The starting design was a nanobody modelled against the bacterial ribonuclease VapC, with all three CDR loops on a largely helical surface. Every structure and effect on binding described here came from computation, not experiment.

Target: MILIDSDVLLDVALRQEPFFRESATFLLEAERSPEPACIAWHSVSNVYYVARRRDPDADARGFILSLLEWAAISPTSTESVRYAASLPMDDFEDALQVAAAEACGARHIVTRNLRDYERSPIRAIGPQEALGEAH

Starting binder: QVQLQESGGGLVQAGGSLRLSCAASGFSSSLPVMGWYRQAPGKEREFVAAITFTGSTKYADSVKGRFTISRDNAKNTVYLQMNSLKPEDTAVYYCAADFLFPSDDFAYWGQGTQVTVSS

Numbering runs sequentially along each chain, not by an antibody scheme. CDR1 lay against target L28, E31 and F63, while CDR2 stretched from target D59 to E69. CDR3 covered a nonpolar patch around target F20 and reached target R15. Each step was built on and compared with the best design so far, called the reference.

## Step 1: F99->L + F106->E

Binder F99 rested on target V12, F20, A24, L28 and F63, while binder F106 grazed target R15. Given these replacements, predicted binding dropped sharply. No reliable pose emerged. Leucine may have been too small to span the patch, although the new charge could also have mattered.

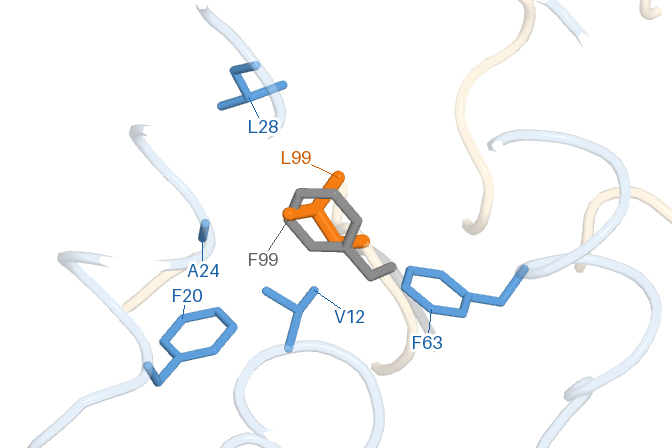
F99->L beside target V12, F20, A24, L28 and F63, with the old side chain gray, the new one orange and target residues blue. In every panel, a dashed line is a polar contact in that particular model; the text follows the consensus of the predictions, so the two can differ.

## Step 2: F27->I + S29->E

The binder was altered at F27, which leaned on target L28, and S29, which hydrogen-bonded to target E31. Its modelled grip stayed about as it was, and the reference stood. Isoleucine kept the nonpolar contact, while glutamate lost the hydrogen bonds and sat near the like charges of target E31 and E69. Added contacts between binder T54 and target D59 may have compensated.

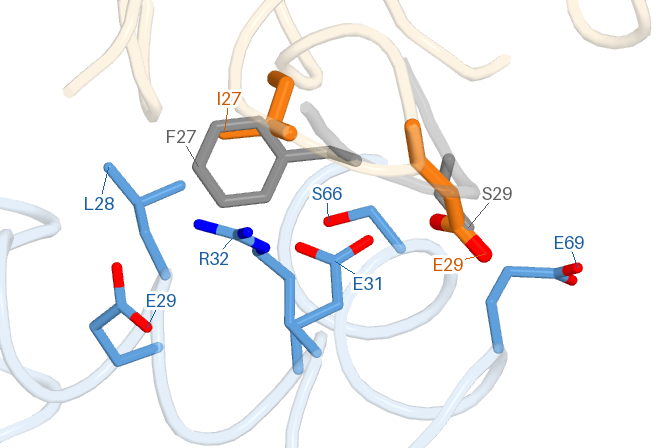
S29->E + F27->I near target L28, E31, R32 and E69.

## Step 3: F99->I + F106->D

Binder F99 covered the nonpolar patch, and binder F106 brushed target R15. The computed consequence for complex formation was a large loss. The binder could not be placed with confidence. As in step 1, an aliphatic residue may have substituted poorly for the broad ring, but an acid at 106 again clouded the attribution.

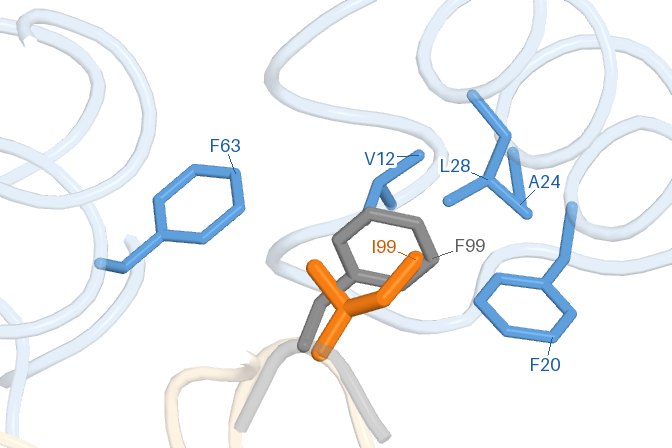
F99->I with target V12, F20, A24, L28 and F63.

## Step 4: F27->L + F53->L

Binder F27 touched target L28, and binder F53 lay along target L65, S66 and E69. The variant's predicted grip neither tightened nor loosened appreciably, and it was not kept. Binder L27 preserved its contact, while binder L53 met target G62, L65 and S66 and made a backbone hydrogen bond to target D59. Binder S30 gained hydrogen bonds, perhaps offsetting binder F99's separation from target L28.

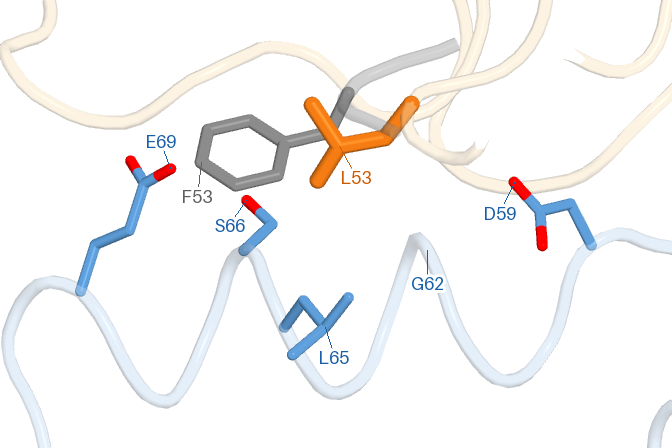
F53->L among target D59, G62, L65, S66 and E69.

## Step 5: T54->H

Binder T54 hydrogen-bonded to target D59. Introduced alone, histidine was a setback for predicted binding. There was no dependable pose to inspect, but the rigid ring may have been unable to reproduce the hydroxyl's bond.

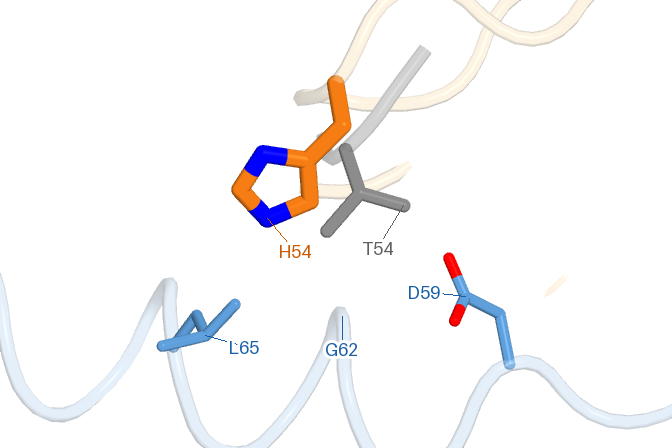
T54->H near target D59, G62 and L65.

## Step 6: F53->G + A107->L

Binder F53 contacted target L65, S66 and E69, and binder A107 sat against target F20. With both replacements included, the binder was expected to underperform the reference. Leucine still met target F20, but glycine only skimmed target D59, and binder P32 left target F63. Stripping away the side chain at 53 seemed the likelier cause.

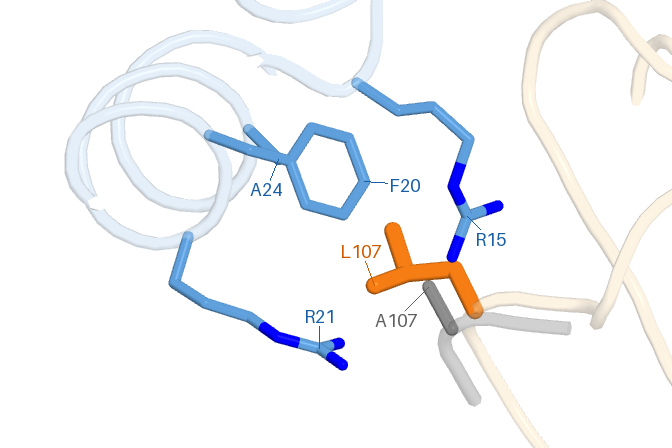
A107->L beside target R15, F20, R21 and A24.

## Step 7: P32->Y + A107->W

Binder P32 nestled against target F63 and S66, and binder A107 against target F20. With the two aromatic replacements, computed binding fell. The pose became uncertain, and either large ring may have crowded a site that had held a small residue.

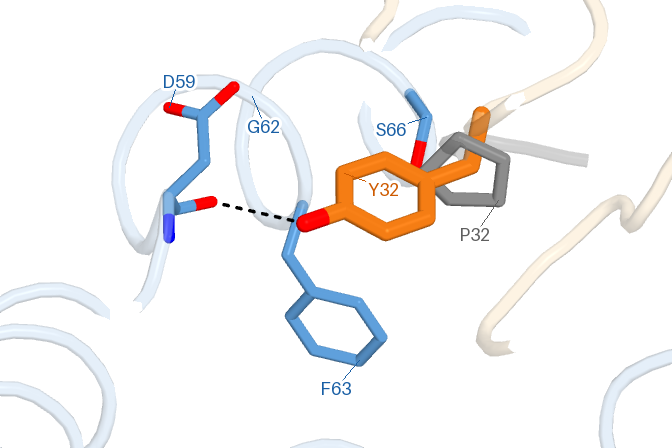
P32->Y with target D59, G62, F63 and S66.

## Step 8: Y108->N

The binder was changed at Y108, which made only glancing contact with target A24 and L28. Its predicted hold remained much the same, so the reference was retained. Asparagine found no lasting partner, and contacts elsewhere were both gained and lost. The tyrosine apparently contributed little.

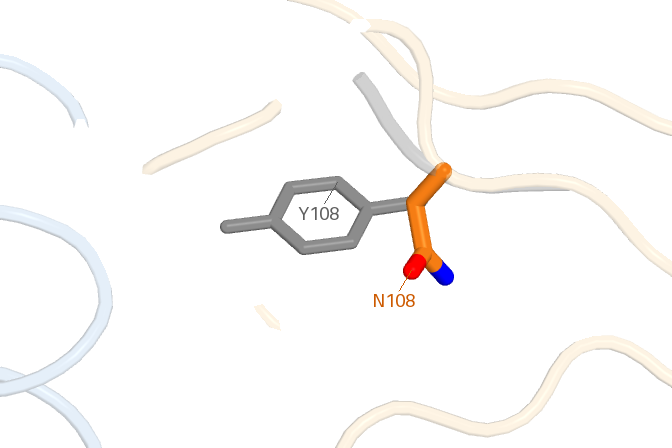
Y108->N with the old binder laid onto the new pose and no target residue close enough to draw.

## Step 9: T54->Q + D98->K

Binder T54 bonded to target D59, and binder D98 formed a salt bridge with target R15. For complex formation, the predicted result was a heavy loss. No trustworthy pose was found. Lysine probably turned attraction to the arginine into repulsion, though glutamine may have added to the cost.

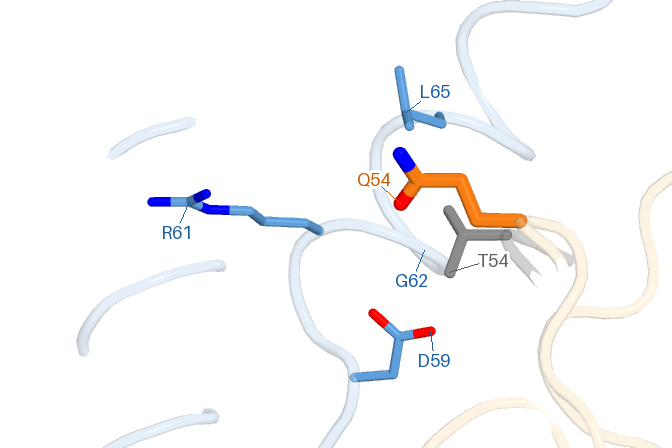
T54->Q near target D59, R61, G62 and L65.

## Step 10: T54->R + F101->L

Binder T54 offered its hydroxyl to target D59, while binder F101 scarcely reached target D55. The variant's modelled grip tightened, and it became the reference. Binder R54 formed a salt bridge and a backbone hydrogen bond with target D59 and lay along target R61, G62 and L65, despite R61's like charge. Binder L101 settled against the target's own R54 and D55. Both charge pairing and closer packing plausibly helped, but their shares could not be separated.

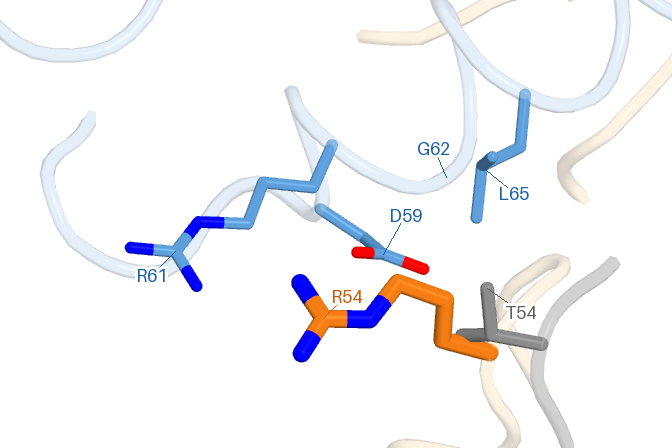
T54->R near target D59, R61, G62 and L65.

## Step 11: F53->L + L100->F

Binder F53 now touched target G62, L65, S66 and E69, and binder L100 touched target A13, A58, D59 and F63. Together, the replacements set predicted binding back. Binder F100 reached target A51 and A60, but binder L53 kept only target S66, and binder R54 lost some contact with target D59. Since step 4 had tolerated leucine at 53, the bulkier residue at 100 or the changed surroundings may have been responsible.

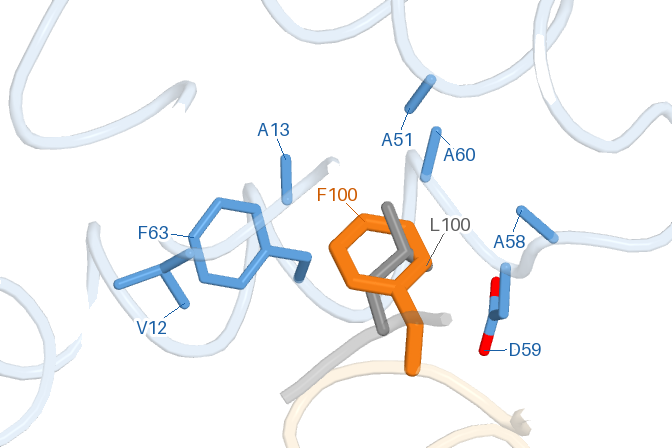
L100->F among target A13, A51, A58, A60 and F63.

## Step 12: P32->N

Binder P32 rested against target F63 and S66. With asparagine there, the binder was predicted to outbind the reference, and the replacement was carried forward. Binder N32 hydrogen-bonded to the backbone of target D59 and F63 and touched target G62 and F63. Binder S30 also bonded to target W70, and binder F99 reached target L27. The compact amide probably helped by supplying bonds that proline could not.

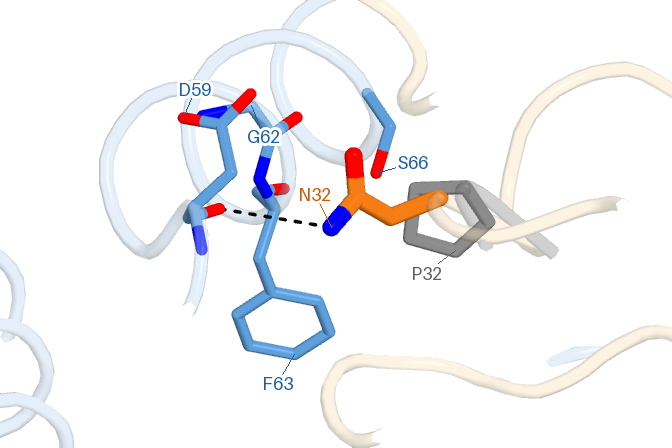
P32->N with target D59, G62, F63 and S66.

## Step 13: R54->Y + A107->S

Binder R54 paired with target D59, and binder A107 touched target F20. Given these replacements, computed binding dropped steeply. Tyrosine bonded instead to target E69 and the backbone of target L65, and serine added a bond to target R15. These apparently could not repay the loss of the salt bridge and of binder N32's hydrogen bonds.

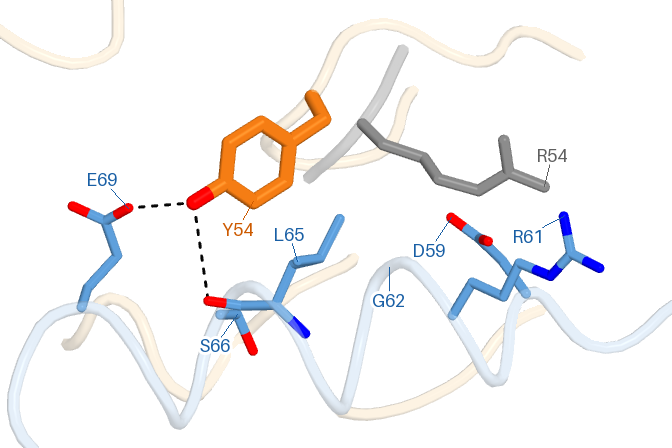
Binder R54->Y beside target D59, R61, L65 and E69.

## Step 14: R54->A + D105->K

The binder was altered at R54, the partner of target D59, and at D105, whose backbone bonded to target R15. Its predicted grip was thereby loosened. Lysine kept the backbone bond, but alanine hardly reached the target. The missing salt bridge and packing were likely causes, although a positive charge near target R15 may also have hurt.

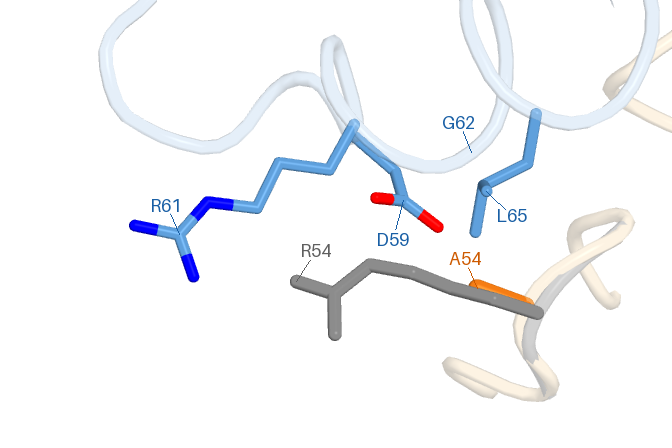
Binder R54->A beside target D59, R61, G62 and L65.

## Step 15: P102->R + F106->M

Binder P102 had no consistent target contact, and binder F106 only brushed target R15. The computed consequence for complex formation was a gain, and both replacements entered the reference. Arginine found no steady partner, methionine remained marginal, and binder N32 lost its bond to target F63. The contacts did not explain the gain.

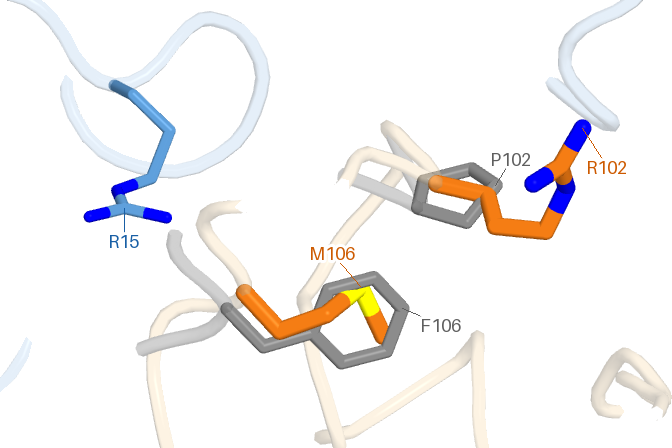
F106->M + P102->R with target R15.

## Step 16: T52->Y + L101->D

Binder T52 hydrogen-bonded to target D59, while binder L101 lay against target L14, R54 and D55. The variant's modelled grip loosened greatly. Tyrosine touched target D59 without the bond, binder R54 lost its packing there, and aspartate only grazed target D55. Disruption around target D59 and an acid facing target D55 could each have contributed.

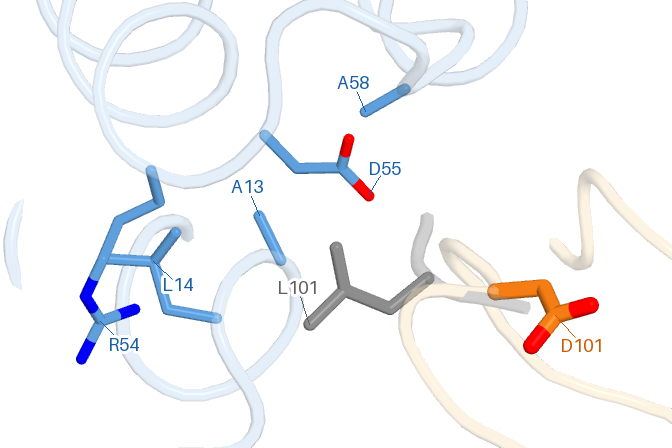
L101->D among target A13, L14, R54, D55 and A58.

## The resulting design

The best design came from step 15 and carried P32->N + T54->R + F101->L + P102->R + F106->M. It was predicted to bind far better than the start, with a confidently modelled interface.

Final binder: QVQLQESGGGLVQAGGSLRLSCAASGFSSSLNVMGWYRQAPGKEREFVAAITFRGSTKYADSVKGRFTISRDNAKNTVYLQMNSLKPEDTAVYYCAADFLLRSDDMAYWGQGTQVTVSS

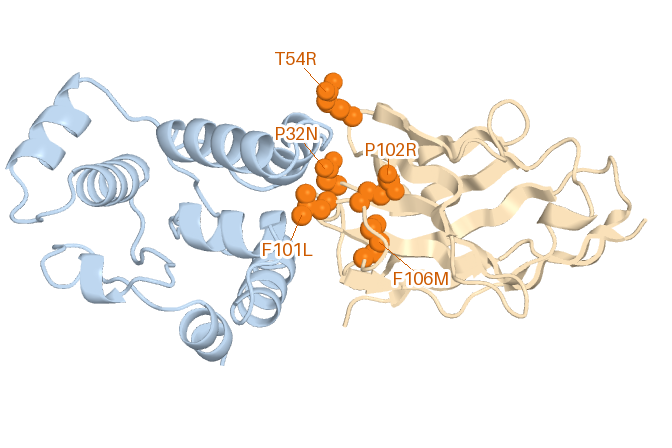
The whole final complex, with the target pale blue, the binder pale orange and side chains that differ from the start as orange spheres.

## What the target wanted

The predictions favored nonpolar CDR3 side chains flanked by well-matched polar contacts. Binder F99 spread its ring across the patch around target F20 and F63, while leucines at 100 and 101 covered the surface near target A13 and L14. Target R15 was held by an acid at binder 98 and the backbone at binder 105.

Around target D59, the favored binder residues were threonine at 52 for a hydrogen bond, arginine at 54 for a salt bridge and asparagine at 32 to reach the backbone. Only the asparagine's predicted benefit was isolated by a single replacement. Binder F53 covered the adjoining helix, and CDR1 serines bonded to target E31 and W70. Binder positions 27 and 108 appeared tolerant, while R102 and M106 were favored together without an evident reason.

The predictions argued against histidine at binder 54 and, with the caution due to paired replacements, against glutamine, tyrosine or alanine there. With that same caution, they favored avoiding loss of the ring at binder 99, glycine at 53, lysine at 98, acids at 101 or 106, and bulky aromatics at 32, 52, 100 or 107.